A binder to the DUF6894 family protein from Roseovarius faced a problem of mixed chemistry. The site combined a helix, strands and loops, with greasy side chains lying among acidic and basic ones, so covering nonpolar surface also meant approaching charges.

Target sequence: MAHFYFDVNDGRKRSVDDYGVTYNIKDEAKQAAMRELSLIIRDDLPDGERANYVVTVRDETSTPIYVVMAAVMGESLLEYT

Starting nanobody sequence: QVQLVESGGGPVEAGGSLRLSCAASGRDVSSVNIAWFRQAPGKEREFLSVLYGDGDAISIADSVKGRFTMSRDPAKITVYLQMNGLKPEDTAVYYCAASQRLLFFLRDRYEEYYDWGQGTQVTVSS

Computed backbone of the complex, before any changes:
């Protein structure tokens, strides 16, 4: 079993994970970070603004070991009359 | 929609143990996230633990870490909270709650859980 912490920065607020998540195998933490990022984007759906999201994985000693980032930007390609 | 029924509460001596059960039924019950909260008299609901539905990963609050453990039966329809080393301050109504989609950084917020059981009383005497 392995224990990891998932910190989030969504460009407006930084959330430090004080609970962590316990997994049966170590490699699940990277996929979990990617999934957390996708859910944040899904729930935060951009309003035509640029948004930057960062999920940082820390191990049991609070050492950062993995980071996943995303930028979401929308731009109109057509003019409407 | 998930229906939840807690059981296993009751009086117990300090230092004792109890195992609470949360029987879940409804649509998509095997993939839902199930958490335990408790509410002591005059206090707000306190997050204890959550079992995530998509891989049986667990988060547990520091206040009960090492004393409380969470598990699920192989059929994934009953979730347990094993409580050891009980103290009088553990006296509360214990609730299980469910959420379909749960962000890690929101796991301790009761507003993120939409299906709740009625609760089971745990009373720890000295």
């Amino acid at each position: 079993m392995a224990h990891f912490y998932f910190d989030v920065n969504d460009g407006r607020k930084r959330s430090v994970d004080d609970y962590g998540v316990t997994y049966n195998i170590k490699d699940e933490a990277k996929q979990a970070a990617m999934r957390e990022l996708s859910l944040i984007i899904r729930d935060d759906l951009p309003d035509g603004e640029r948004a930057n999201y960062v999920v940082t994985v820390r191990d049991e000693t609070s050492t950062p070991i993995y980071v996943v980032m995303a930028a979401v930007m929308g731009e109109s390609l057509l003019e409407y009359t | 929609q998930v229906q939840l029924v807690e059981s296993g509460g009751g009086p117990v001596e300090a230092g004792g143990s109890l195992r609470l059960s949360c029987a879940a039924s409804g649509r998509d019950v095997s993939s839902v996230n199930i958490a335990w909260f408790r509410q002591a008299p005059g206090k707000e609901r306190e997050f204890l633990s959550v079992l995530y539905g998509d891989g049986d990963a667990i988060s547990i609050a520091d206040s009960v870490k090492g004393r409380f453990t969470m598990s699920r039966d192989p059929a994934k329809i009953t979730v347990y909270l094993q409580m050891n080393g009980l103290k009088p301050e553990d006296t509360a109504v214990y609730y299980c709650a469910a959420s379909q989609r749960l962000l890690f950084f929101l796991r301790d917020r009761y507003e993120e859980y939409y299906d709740w059981g009625q609760g089971t009383q745990v009373t720890v005497s000295s």

All structures and binding effects here were predicted by computation, not measured in a laboratory. Numbering runs sequentially along each chain, and "position" always refers to the binder.

Initially, the binder's CDR2 lay along target strand residues V21 to Y23, while its CDR3 reached from target helix residues E36 to R42 across to loop residues D17 and Y19. Each trial modified the best design so far, called the parent.

## Trial 1

Here's the takeaway for D to Q at position 54, I to V at 58 and F to W at 104: predicted binding deteriorated sharply. The variant could not be placed reliably on the target. Glutamine could not keep the salt bridge to target R35, and tryptophan may have crowded the space beside target F6, but the cause remained uncertain.

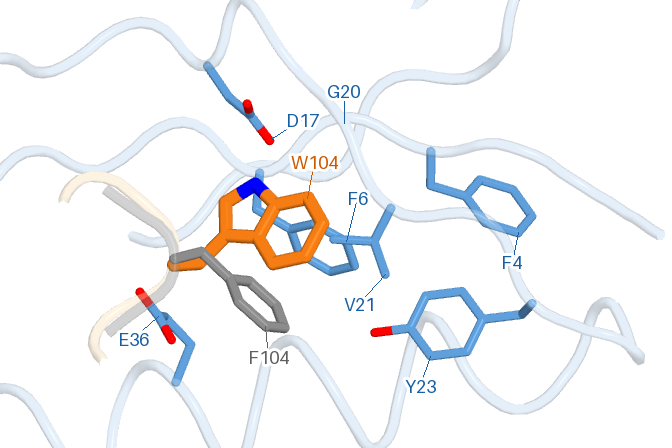
F to W at position 104 is overlaid on the parent's pose near target F6, V21 and E36, with the old side chain gray, the new one orange and the target blue. Each close-up shows one of several predicted models, with close polar atoms joined by dashes; the text goes by what most predictions agree on, which may be fewer bonds.

## Trial 2

In terms of predicted binding, A to G at position 57, R to E at 101 and F to I at 104 made the binder superior to the parent. In CDR3, R101 had faced a like charge, target R42; glutamate formed a salt bridge there, plausibly turning repulsion into attraction. Binder I104 kept contact with target F6 and E36, while G57 only grazed the strand. All three replacements were carried forward.

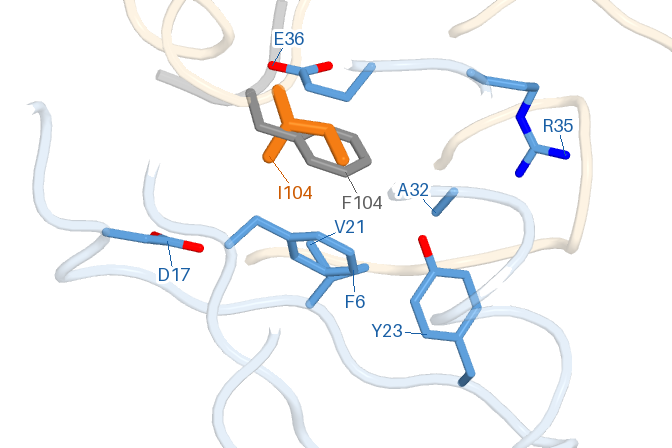
F to I at position 104 is shown near target F6, V21 and E36.

## Trial 3

For G to H at position 55 with F to R at 105, the computed result was parity with the parent, which was retained. Histidine leaned against target Y23 and E28. Arginine preserved the phenylalanine's contacts with target V8 and I40 and added a salt bridge to D10, yet these additions brought no net benefit.

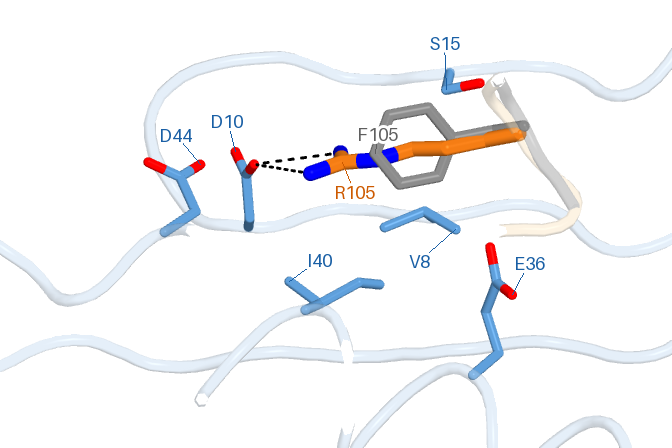
F to R at position 105 is shown near target V8, D10 and I40.

## Trial 4

The takeaway for G to Y at position 55, L to H at 103 and D to F at 108 was much weaker predicted binding. Tyrosine added contacts, and histidine hydrogen-bonded to target E36 and D43. However, phenylalanine could not reproduce the aspartate's hydrogen bond to target Y19, and binder framework residue F47 lost that ring too. Disturbing the grip on Y19 may have outweighed the gains.

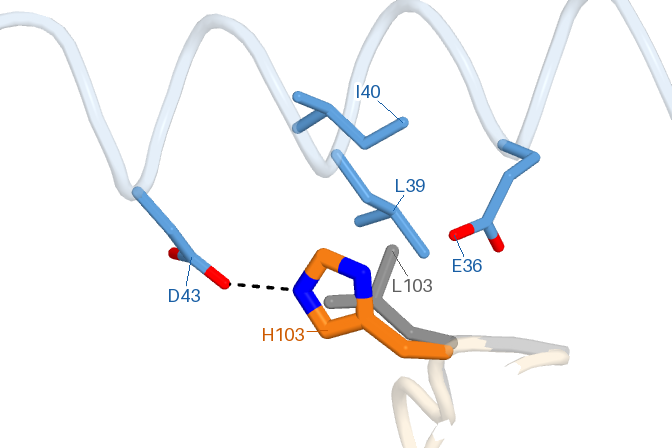
L to H at position 103 is shown near target E36, L39, I40 and D43.

## Trial 5

D to E at position 56 and F to V at 105 left the binder on par with the parent in modelled binding, and neither was kept. Either acid merely brushed target T22. Valine lost target I40 but retained V8 and the backbone hydrogen bond to E36, suggesting that position 105 did not need a ring.

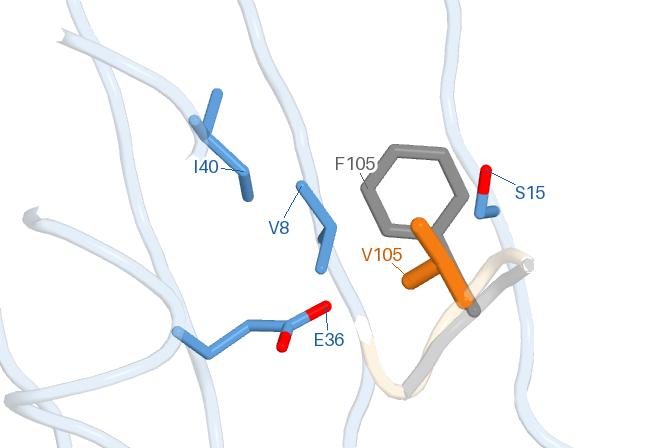
F to V at position 105 is shown near target V8, E36 and I40.

## Trial 6

For G to V at position 55, I to R at 104 and F to R at 105, the result was a predicted loss relative to the parent. Valine touched target Y23 and E28, and the arginines formed salt bridges with target E36 and D10, respectively. Since R105 had been tolerated earlier, suspicion fell on the other replacements; burying a charge beside target F6 may have been costly.

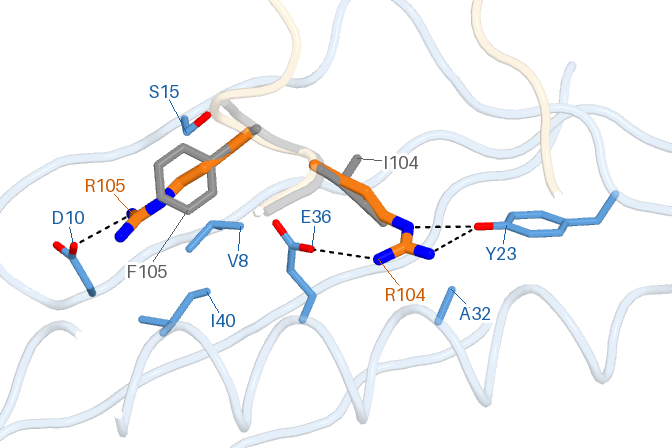
I to R at position 104 and F to R at 105 are shown near target D10, Y23 and E36.

## Trial 7

Here's the takeaway for R to H at position 107 and D to S at 108: computed binding fell steeply. Arginine had bridged to target D17, rested on Y19 and hydrogen-bonded to the G20 backbone. The shorter, mostly neutral histidine only skimmed this loop, and serine lost the hydrogen bond to Y19. Together they probably dismantled a polar anchor.

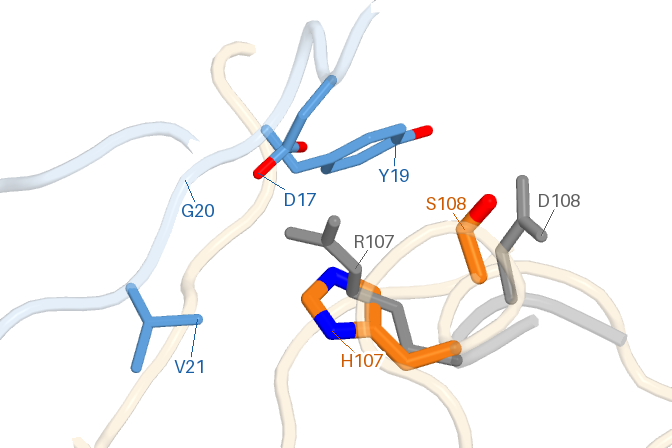
R to H at position 107 and D to S at 108 are shown near target D17, Y19 and G20.

## Trial 8

L to I at position 102, L to F at 103 and R to H at 107 made the binder far inferior to the parent in predicted binding. Position 102 remained peripheral, and phenylalanine extended the helix contacts to target D43. Histidine touched target Y19 but lost the bonds to D17 and G20, a likely liability even with binder D108 present.

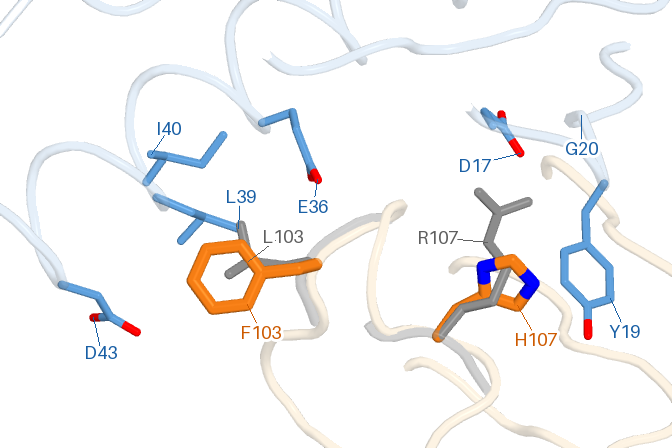
L to F at position 103 and R to H at 107 are shown near target D17, Y19, L39 and I40.

## Trial 9

For D to T at position 54 with L to N at 103, the modelled result was a large loss of binding. Threonine still touched target R35, but without the aspartate's charge or the backbone hydrogen bond. Asparagine scarcely reached target L39 and I40, which leucine had covered. Both changes may have loosened the hold on the helix.

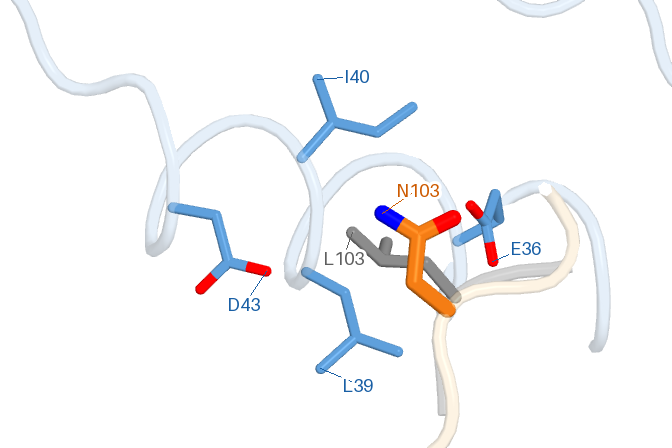
L to N at position 103 is shown near target E36, L39, I40 and D43.

## Trial 10

The takeaway for G to V at positions 55 and 57 with R to K at 107 was a severe predicted decline. No trustworthy binding arrangement emerged, leaving any explanation tentative. Lysine kept the charge but lacked arginine's flat, hydrogen-bonding head, while branched valines could have strained CDR2.

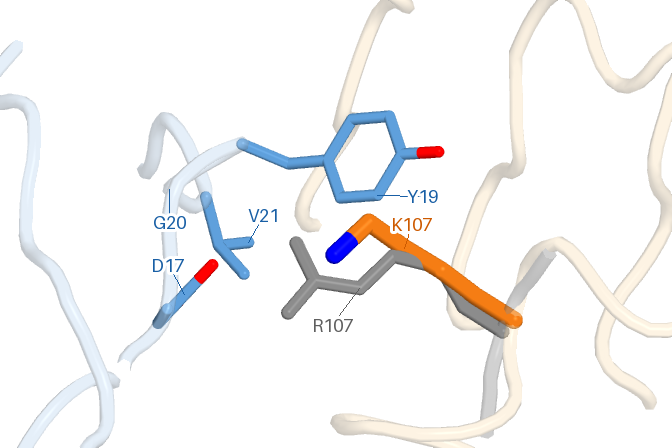
R to K at position 107 is overlaid on the parent's pose near target D17, Y19 and G20.

## Trial 11

In computed binding, G to N at position 55, R to G at 107 and D to Q at 108 left the binder inferior to the parent. Asparagine met target Y23 and E28, but glycine had no lasting target contact, and glutamine touched Y19 without hydrogen-bonding. The contacts did not explain why this loss was milder than in trial 7.

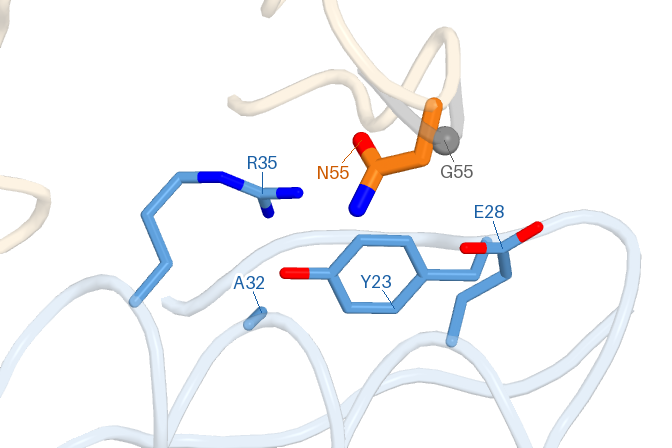
G to N at position 55 is shown near target Y23 and E28.

## Trial 12

For G to Y at position 57, E to F at 101 and R to Q at 107, predicted binding ended far below the parent's. The variant's placement was unresolved. Removing the charges that had paired with target R42 and D17 was a plausible cause, as was added bulk beside the strand.

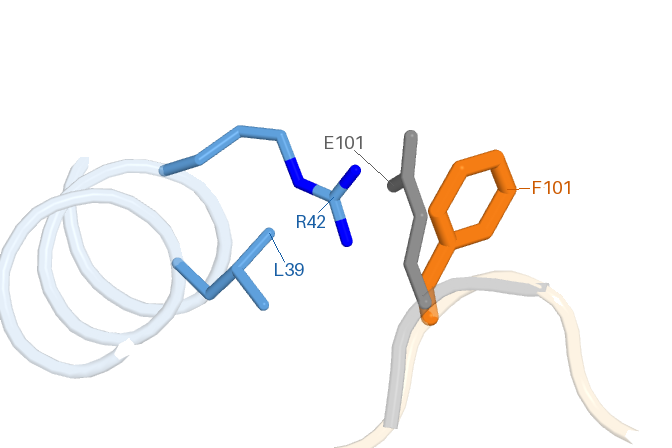
E to F at position 101 is overlaid on the parent's pose near target L39 and R42.

## Trial 13

Here's the takeaway for G to K at position 55, G to Y at 57 and R to L at 107: modelled binding deteriorated greatly. Again there was no dependable complex to inspect. Leucine could offer target D17 no charge, though the enlarged CDR2 residues might equally have been responsible.

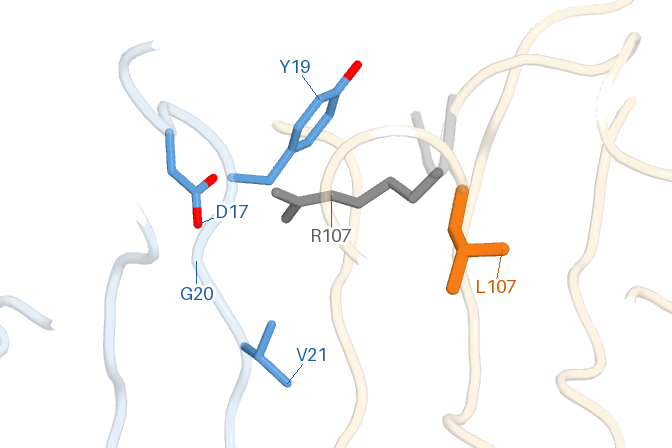
R to L at position 107 is overlaid on the parent's pose near target D17, Y19 and G20.

## Trial 14

S to G at position 59 and D to T at 108 made the binder much poorer than the parent in expected binding. Glycine lacked the hydroxyl that had bonded to the target G20 backbone. Threonine touched target Y19 without a hydrogen bond, and binder F47 lost its contact there. These small polar side chains apparently helped secure the target loop.

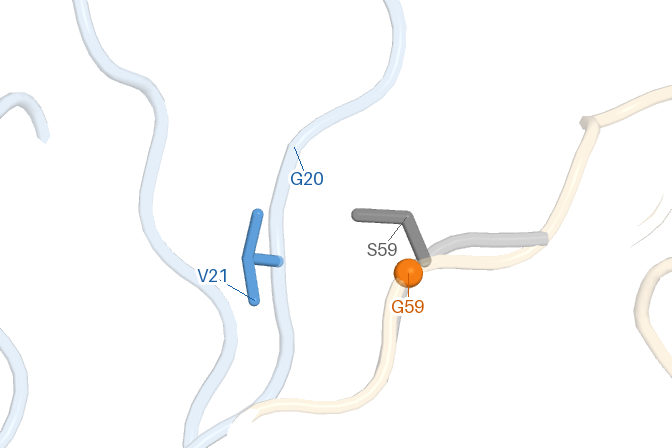
S to G at position 59 is shown near target G20 and V21.

## Trial 15

For G to A at position 57, L to S at 103 and D to G at 108, the result was a large predicted loss. Alanine regained target Y23, and serine traded cover of L39 and I40 for a hydrogen bond to E36. Glycine let go of target Y19, and binder D54 lost R35, suggesting weakening on both helix and loop.

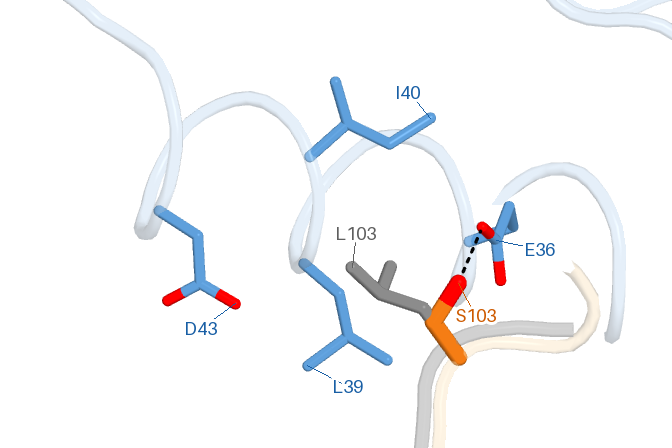
L to S at position 103 is shown near target E36, L39 and I40.

## Trial 16

The takeaway for I to M at position 34, L to P at 103 and F to S at 105 was improved predicted binding. Serine gave up target V8 and I40 but added a side-chain hydrogen bond to E36 alongside the backbone one. Proline touched only target L39 and may have stiffened CDR3. Position 34, in CDR1, stayed off the interface. All three were carried forward, their separate contributions unknown.

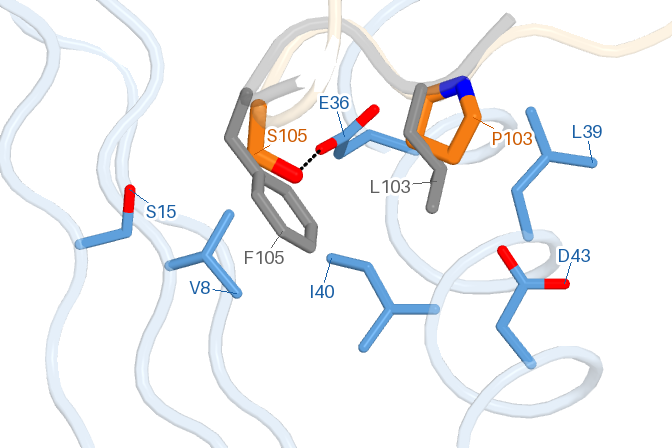
L to P at position 103 and F to S at 105 are shown near target E36, L39 and I40.

## Trial 17

In modelled binding, Y to F at position 52 and P to R at 103 made the binder superior to the parent, and both were adopted. Either ring rested against target V21. Arginine covered target L39 and I40 and formed salt bridges with D43 and D44. Its long nonpolar stem and charged tip suited this greasy patch with an acidic rim, making it the likelier contributor.

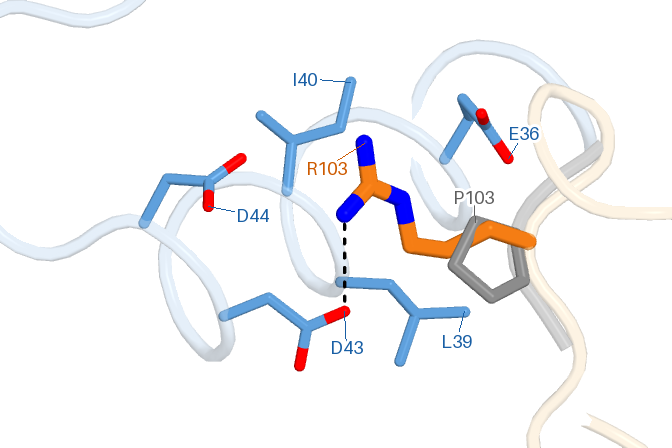
P to R at position 103 is shown near target L39, I40, D43 and D44.

## Trial 18

For G to A at position 57, R to A at 103 and S to F at 105, the computed result was a loss relative to the parent. Binder A57 touched target Y23, and F105 recovered V8 and I40. These nonpolar contacts apparently could not repay the lost salt bridges to target D43 and D44 and the serine's hydrogen bond to E36.

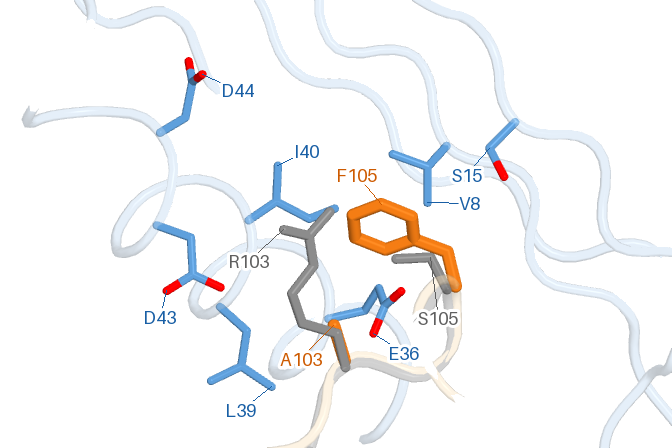
R to A at position 103 and S to F at 105 are shown near target E36, D43 and D44.

## Trial 19

Here's the takeaway for G to A at position 57, E to T at 101 and D to W at 108: predicted binding deteriorated. Alanine again met target Y23. Threonine kept target L39 but lost the R42 salt bridge, while tryptophan touched Y19 without hydrogen-bonding and binder R107 lost contact with that ring. Added nonpolar surface seemed a poor substitute for specific pairing.

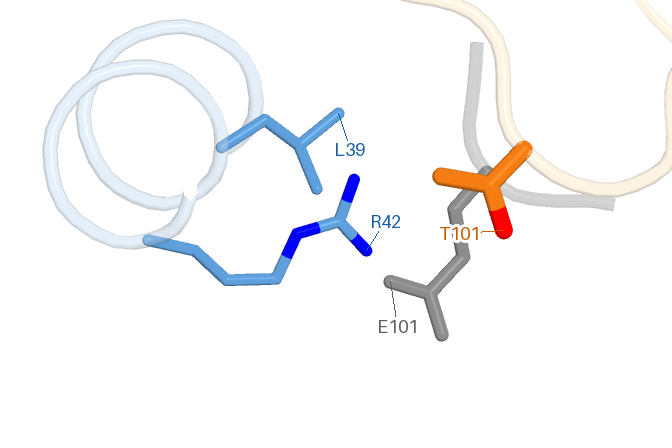
E to T at position 101 is shown near target L39 and R42.

## What the predictions favored

The best design came from trial 17, with a confidently modelled interface and far better predicted binding than the start. It differed by M34, F52, G57, E101, R103, I104 and S105.

Final nanobody sequence: QVQLVESGGGPVEAGGSLRLSCAASGRDVSSVNMAWFRQAPGKEREFLSVLFGDGDGISIADSVKGRFTMSRDPAKITVYLQMNGLKPEDTAVYYCAASQELRISLRDRYEEYYDWGQGTQVTVSS

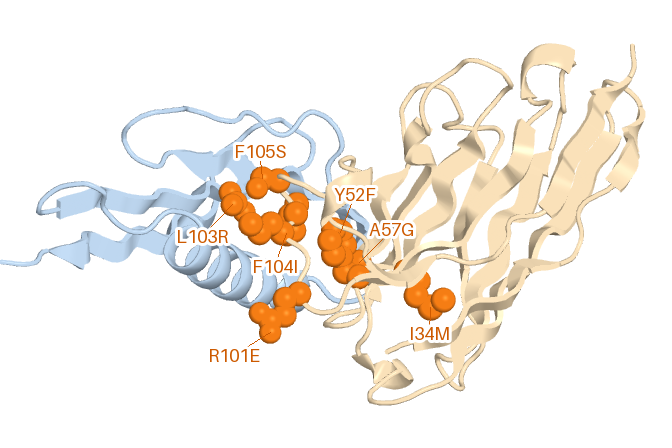
The final complex is shown with the target pale blue, the binder pale orange and side chains differing from the start as orange spheres.

Along the target helix, the predictions favored matched chemistry: an acid at position 101 facing R42, arginine at 103 reaching over L39 and I40 to D43 and D44, and aspartate at 54 beside R35. A moderate nonpolar side chain at 104 suited target F6. Position 105 accepted varied residues, with serine offering a hydrogen bond to target E36.

At the target loop, they favored binder R107, D108 and S59 bonding to D17, Y19 and G20, with binder F47 against Y19. Along the target strand, the favored design kept a ring at position 52, the backbone pairing of 58 with T22, and glycine at 57.

Because replacements always came in groups, these preferences were inferences. The changes to avoid were replacing binder R107 or D108, removing the acids at 54 and 101, enlarging 57, and putting tryptophan or arginine at 104, since every variant that did so had weaker predicted binding.